# Minibinder variants against a DUF6950 domain-containing protein

The target was a DUF6950 domain-containing protein from unclassified Caudoviricetes.

Target sequence: MTTLLSRAEIAQAAVDRFNLKPFAWGERDCAQLAKFALMRAGHPNPLKGGKPYRGELGAVRALAFAVQAFGLPKNADLAAVLDAMGLPRIAPAEALPGDIVGLHGPAPFGVALSIAVGNNKALGFAPDPEADGLPRCYVGEMLVEVDGVVAAATAWRVNPCR

Starting binder sequence: SLPRRAVEIAQDRARRLNLPSESTARLSPGTEARVVTRYDPDSNTVLFWFQYRDPETGDRRVIQIAIKQ

The predicted pose of the binder on its target:
């Protein structure tokens, strides 16, 4: 029986593992960040039993495997996978530590996932200007919403469970 | 607030014809950000990342703003 982690403990574990670390497909990317937080909260692996991957093409194939494993249409994105897991959509401003916040992301992923850490902040990847824009994981103000001018961020409630 | 100021700057810059991929912006007196700007043609969206140090803690922070064209 796994001990139930608090929201603060899940958020801190994600920060400890990813904060200020460089991006690496299959090890430190948006899907792996979300997977880490979800599984620490007691939820299933969002990638199902897909194989480890490296590189961008490997990540695209891992998404396709998850999409198929959830019985989703072939054009489904990562947000659809989270919906299929039964995670309720919430307003980003309502996110609690450990919840997943979705920011704008390129196709086919559709969404860049981050982990809420409290105080309207989230842990997620952003380009590092000191590394020619190669991504790095940061804590940032990723829950900003302004009158529909900014592309709508979304979020999913992740209740810690056994 | 810094996030509101970042939104204002992003909205203003997204109207311009020429957007440098890297720049700077002042979010408040004493807080200057390095700005990364990228265009996503699939969604017709301009993305801004404002990277700065929290004026109270010194921690590295990011604000991401997306402006749909």
């Amino acid at each position: 029986m796994t001990t139930l982690l608090s929201r603060a403990e899940i958020a801190q574990a994600a920060v400890d593992r990813f904060n200020l670390k460089p991006f690496a497909w299959g090890e430190r990317d948006c899907a792996q960040l979300a997977k880490f937080a979800l599984m620490r909260a007691g939820h299933p692996n969002p990638l199902k039993g897909g194989k480890p991957y490296r590189g961008e093409l490997g990540a695209v194939r891992a998404l396709a495997f998850a999409v198929q494993a959830f019985g989703l249409p072939k054009n489904a994105d990562l947000a659809a996978v989270l919906d299929a897991m039964g995670l309720p959509r919430i307003a980003p401003a309502e996110a609690l530590p450990g919840d997943i916040v979705g920011l704008h992301g390129p196709a086919p992923f559709g969404v860049a996932l981050s982990i809420a850490v409290g105080n309207n902040k989230a842990l997620g990847f952003a380009p590092d200007p000191e590394a020619d824009g190669l991504p790095r994981c940061y804590v940032g103000e990723m829950l900003v919403e302004v009158d529909g001018v900014v592309a709508a961020a979304t979020a999913w409630r992740v209740n810690p469970c056994r | 607030s810094l996030p509101r100021r970042a939104v204002e700057i992003a909205q203003d810059r997204a109207r311009r014809l020429n957007l440098p991929s890297e720049s700077t912006a002042r979010l408040s007196p004493g807080t200057e950000a390095r700005v990364v700007t990228r265009y996503d043609p699939d969604s017709n969206t301009v993305l801004f990342w404002f990277q700065y140090r929290d004026p109270e803690t010194g921690d590295r922070r990011v604000i991401q703003i997306a402006i749909k064209q």

Every structure and every effect on binding described here came from computation, not experiment.

1. Arg34Thr with Ser43Ala was predicted to strengthen binding relative to the starting design. On the binder's second strand, Arg34 had packed against target Pro129 and formed a salt bridge with Glu130; threonine kept only the packing. Binder loop residue 43 grazed target His104 before and after, and binder Ile65 lost contact with target Val144. The contacts did not explain the gain, and neither substitution could be credited alone. Both were carried forward, making this variant the reference.

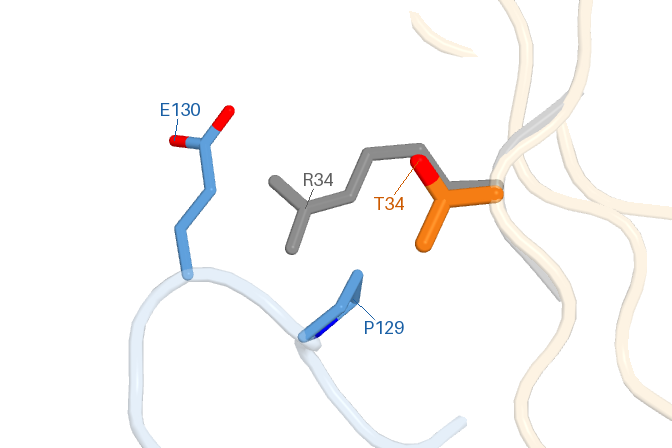
Arg34Thr, with the old side chain in gray, the new one in orange, and target Pro129 and Glu130 in blue. In every panel, a dashed line is a polar contact in that particular model; the text goes by what most predictions agree on, which may be fewer bonds.

2. Ala66Leu weakened predicted binding and was dropped. On the binder's fourth strand, alanine had only brushed target His104, Val149 and Val150, whereas leucine rested against His104 and Ala151. However, binder Thr45 and Gln64 lost their packing with target His104 and Leu103, respectively, suggesting that the larger side chain displaced its neighbors.

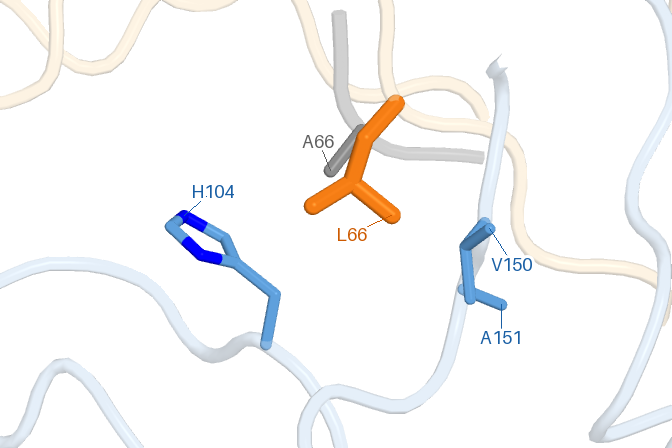
Ala66Leu beside target His104, Val150 and Ala151.

3. Together, Tyr52Arg and Ile67Tyr were predicted to weaken binding greatly, and the reference stood. Binder Tyr52, on the third strand, had lightly touched target Glu141, while binder Ile67, on the fourth, had packed against target Val149. The variant could not be placed reliably on the target, so its contacts were unknown, as was each substitution's share of the loss.

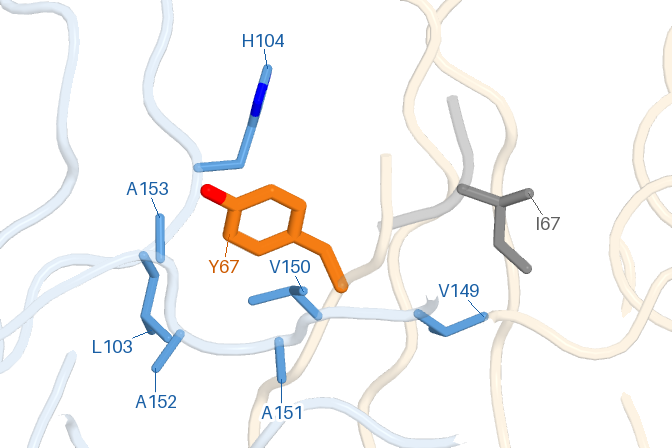
Ile67Tyr overlaid on the reference pose, near target Leu103, His104 and Val149 through Ala153.

4. Val62Arg sharply weakened modelled binding and was not kept. On the binder's fourth strand, valine had nestled against target Ala126 and Tyr138 and made a backbone hydrogen bond with Glu141. Arginine gave up Ala126 but added a salt bridge to target Asp128 and hydrogen bonds to Tyr138 and the Pro127 backbone. Meanwhile, binder Gln51 stopped packing against target Tyr138. The new polar contacts probably could not repay the cost of fitting a long, charged side chain into a small nonpolar site.

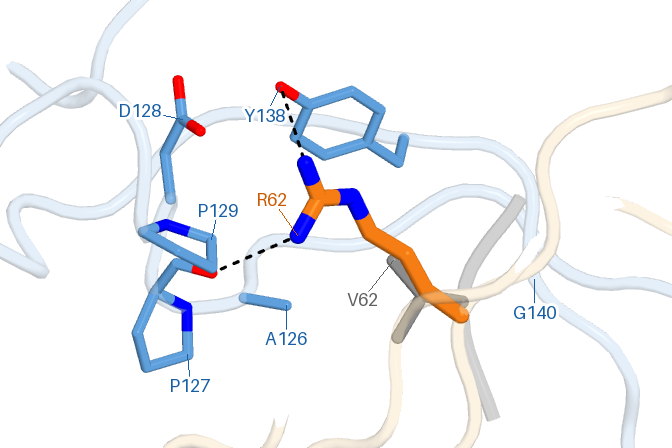
Val62Arg among target Ala126 through Pro129, Tyr138 and Gly140.

5. For Val7Lys, the prediction was much weaker binding, leaving the reference in place. From the binder's helix, valine had contacted target Val146 and Val149; lysine retained only Val146. Binder Gln11 also lost target Val149, and binder Arg38 lost target Pro127 and Gly133, although binder Arg60 gained a salt bridge with target Glu130. A charged residue was likely a poor match for this hydrophobic part of the target loop.

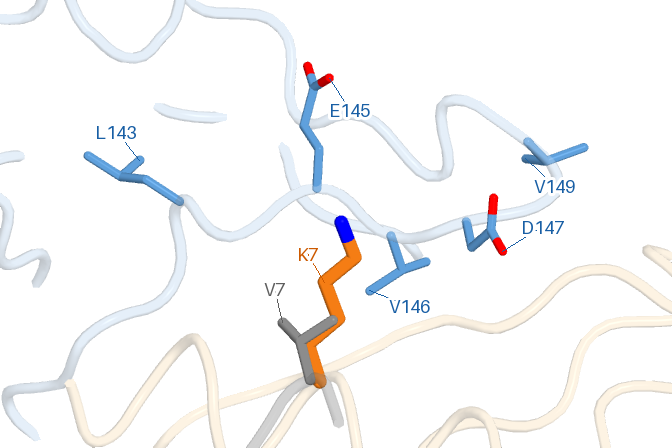
Val7Lys with target Leu143, Glu145, Val146, Asp147 and Val149.

6. Arg38Ile combined with Gln64Leu was predicted to weaken binding severely, and neither was retained. On the binder's second strand, Arg38 had lain against target Pro127 and hydrogen-bonded to the Gly133 backbone, a bond that an isoleucine side chain cannot make. Binder Gln64, on the fourth strand, had contacted target Leu103. No dependable model of the new complex emerged, leaving the cause unresolved.

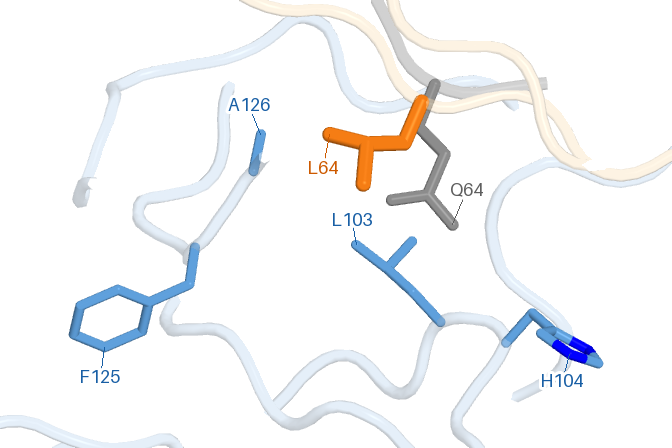
Gln64Leu superimposed on the reference pose, with target Leu103, His104, Phe125 and Ala126.

7. Arg61Leu plus Val62Met greatly weakened predicted binding, so the pair was discarded. Both lay on the binder's fourth strand. Arg61 had packed against target Val139, but leucine only skimmed it and Lys121. Methionine preserved valine's contacts with target Ala126, Tyr138 and Glu141, while binder Asp40 lost its packing with target His104. Looser contact at position 61 or extra bulk at 62 could have been responsible.

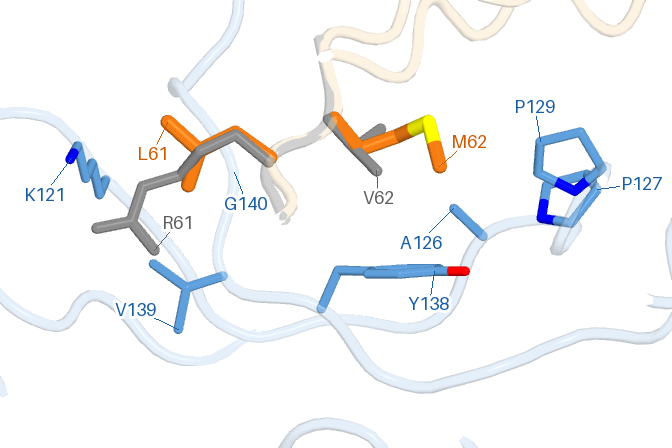
Val62Met and Arg61Leu near target Lys121, Ala126, Tyr138 and Val139.

8. Pro3Arg was expected to weaken binding and was not adopted. Near the start of the binder's helix, proline had sat against target Glu141 and Leu143; arginine met Val144 instead. Binder Lys68 gained contact with target Val150, but binder Gln11 and Asp40 lost packing with target Val149 and His104, respectively. The compact, rigid proline may have seated the helix better.

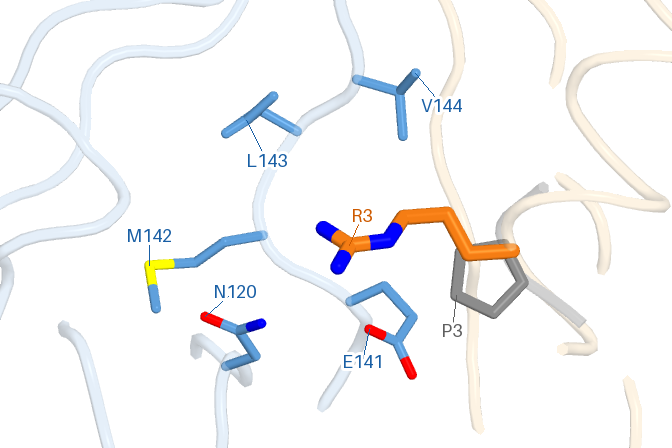
Pro3Arg alongside target Asn120 and Glu141 through Val144.

9. Gln51His was predicted to strengthen binding greatly, and this variant became the reference. On the binder's third strand, histidine kept glutamine's hydrogen bond to the target Pro127 backbone and its packing against Pro129 and Tyr138. The hydrogen bond to target Tyr138 disappeared, as did packing between that tyrosine and binder Arg60. No added contact explained the gain, but a flat, less flexible ring may have fitted better against the proline and tyrosine rings.

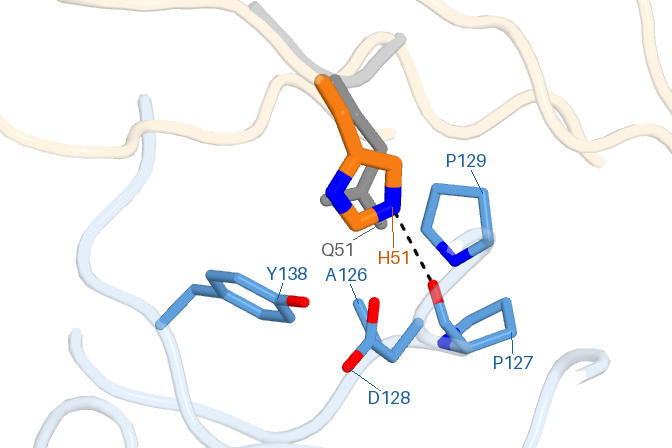
Gln51His with target Ala126 through Pro129 and Tyr138.

10. With Arg60Phe, computed binding weakened, so the reference was retained. On the binder's fourth strand, arginine had packed against target Leu20, formed a salt bridge with Asp128 and hydrogen-bonded to Tyr138, while lying near the like-charged Arg136. Phenylalanine kept only the Leu20 contact, and binder Arg61 gained one with target Lys121. A bulky nonpolar ring may have been ill suited to these charged surroundings.

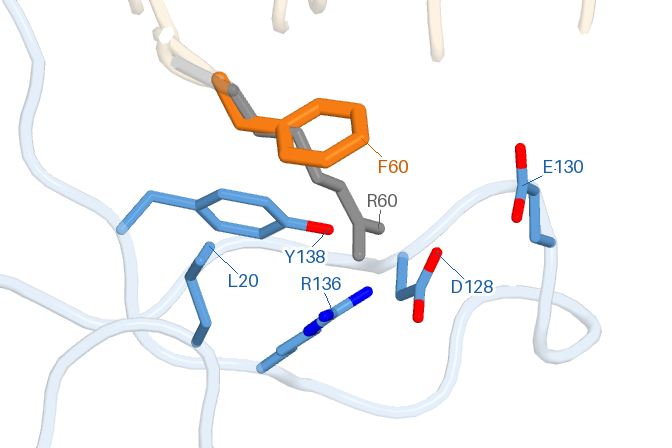
Arg60Phe amid target Leu20, Asp128, Glu130, Arg136 and Tyr138.

11. Arg4Gln and Glu22Phe left predicted binding about the same and were not carried forward. In the binder's helix, position 4 went from packing against target Val146 to scarcely reaching it. On the binder's first strand, Glu22 had just grazed target Pro129, whereas phenylalanine packed against Pro129, Asp132 and Gly133. The effects may have cancelled, or both may have been small.

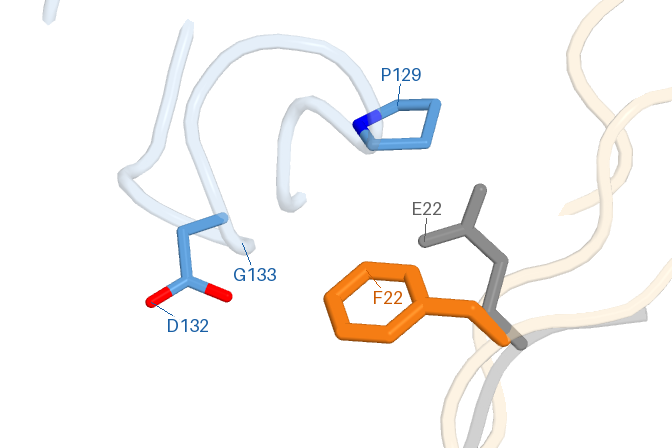
Glu22Phe next to target Pro129, Asp132 and Gly133.

12. Trp49Tyr made little difference to modelled binding, and the reference kept tryptophan. Either ring, projecting from the binder's third strand, covered target Ala126 and Pro127, so the smaller aromatic appeared sufficient. Binder Arg38 lost its packing with target Pro127 and its hydrogen bond to Gly133, which suggested that those contacts were dispensable here.

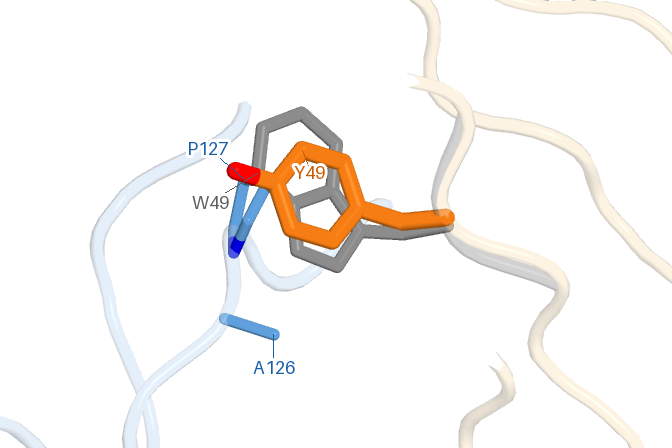
Trp49Tyr beside target Ala126 and Pro127.

13. Pairing Thr45Leu with Val62Leu was predicted to weaken binding substantially, and both were dropped. Binder position 45, on the third strand, still contacted target His104. Binder Leu62 added packing with target Ala126 and kept Tyr138 and Glu141, but lost the backbone hydrogen bond to Val139 seen in the current reference. Binder Leu47 and Arg61 lost target His104 and Val139, respectively, while binder Arg60 gained packing with target Tyr138. Bulk at position 62 may have disturbed the strand pairing, although Thr45Leu could also have contributed.

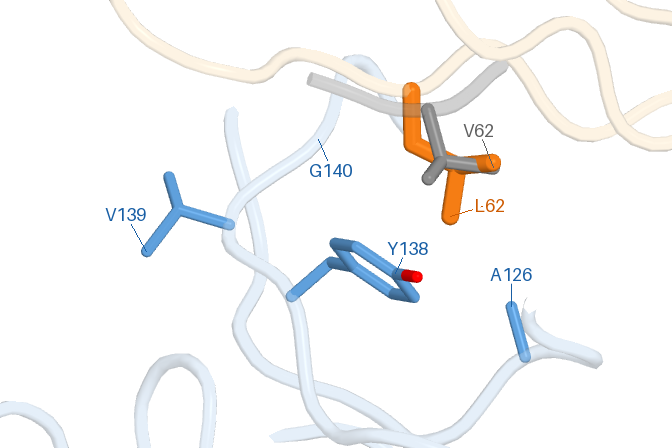
Val62Leu with target Ala126, Tyr138, Val139 and Gly140.

14. After Gln64Tyr, predicted binding was essentially unchanged, and the reference stood. On the binder's fourth strand, tyrosine kept glutamine's contact with target Leu103, reached Met142 and Ala151, and added a backbone hydrogen bond with Glu141. Binder Ile65 also gained target Val144. Losses elsewhere may have offset these additions: binder Val7 and Arg61 no longer packed against target Val146 and Val139, and binder Asp40 lost its hydrogen bond to target His104.

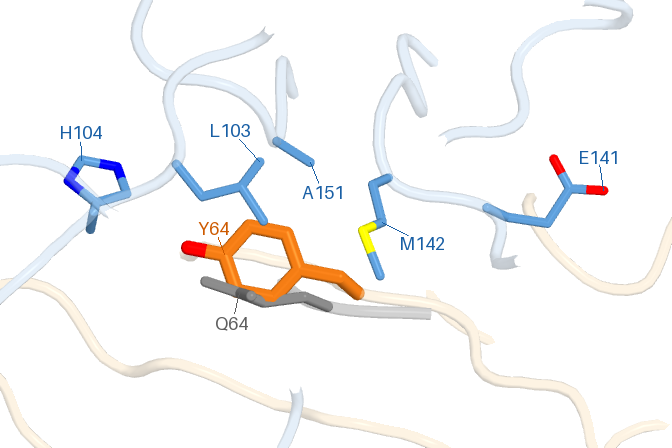
Gln64Tyr among target Leu103, His104, Glu141, Met142 and Ala151.

15. Thr34Ile with Arg60Ala had no clear effect on computed binding and was not kept. Binder Ile34 contacted target Pro129 as threonine had. Binder Ala60 only brushed target Leu20 and Val139, giving up the bonds to Asp128 and Tyr138 but also removing a positive charge near Arg136. Relief of that repulsion may have balanced the losses, or Thr34Ile may have compensated.

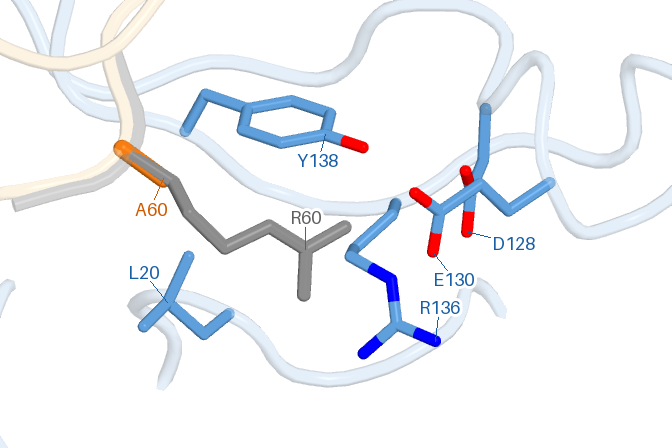
Arg60Ala near target Leu20, Asp128, Glu130, Arg136 and Tyr138.

16. Glu22Gln and Ala43Thr were predicted to leave binding much as it was, and neither was adopted. Binder Gln22 made fuller contact with target Pro129 than glutamate had. In the binder loop, Thr43 lost alanine's faint contact with target His104, and binder Asp40 lost its hydrogen bond to the same histidine. Both substituted positions appeared peripheral.

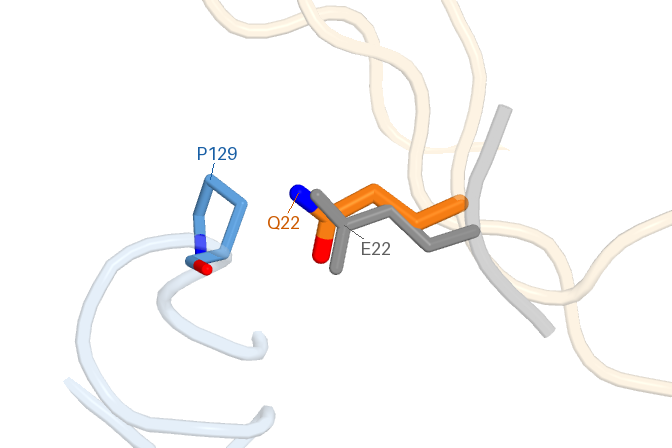
Glu22Gln beside target Pro129.

The best design was variant 9, which carried Arg34Thr, Ser43Ala and Gln51His and was predicted to bind far more strongly than the starting design, with a confidently modelled interface.

Final binder sequence: SLPRRAVEIAQDRARRLNLPSESTARLSPGTEATVVTRYDPDANTVLFWFHYRDPETGDRRVIQIAIKQ

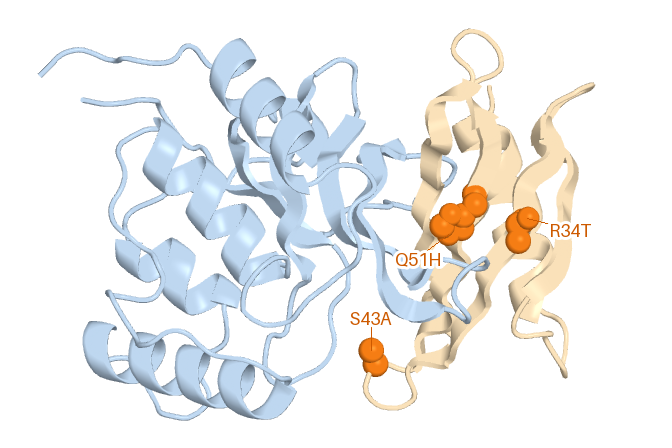
The whole final complex, with the target in pale blue, the binder in pale orange and the side chains that differ from the start as orange spheres.

The predictions favored a binder that paired its fourth strand with target Val139 through Glu141 and fitted closely around target Ala126, Pro127, Pro129 and Tyr138. The clearest preferences there were histidine at binder position 51 and compact valine at 62. Every variant with a larger residue at 62 fared far worse, though only arginine was tested alone. Tryptophan or tyrosine served at binder position 49, and threonine at 34 was favored in combination with alanine at 43.

On the binder's helix, small nonpolar Pro3 and Val7 suited the target stretch from Glu141 to Val149. Binder Arg38, Thr45, Tyr52, Arg61 and Ile67 seemed safest left alone, although each was changed only as part of a pair. The predictions disfavored long, positively charged side chains at binder positions 3, 7 and 62, phenylalanine at 60 and leucine at 66. Extra contacts or salt bridges did not reliably improve predicted binding, particularly when existing packing was lost in exchange.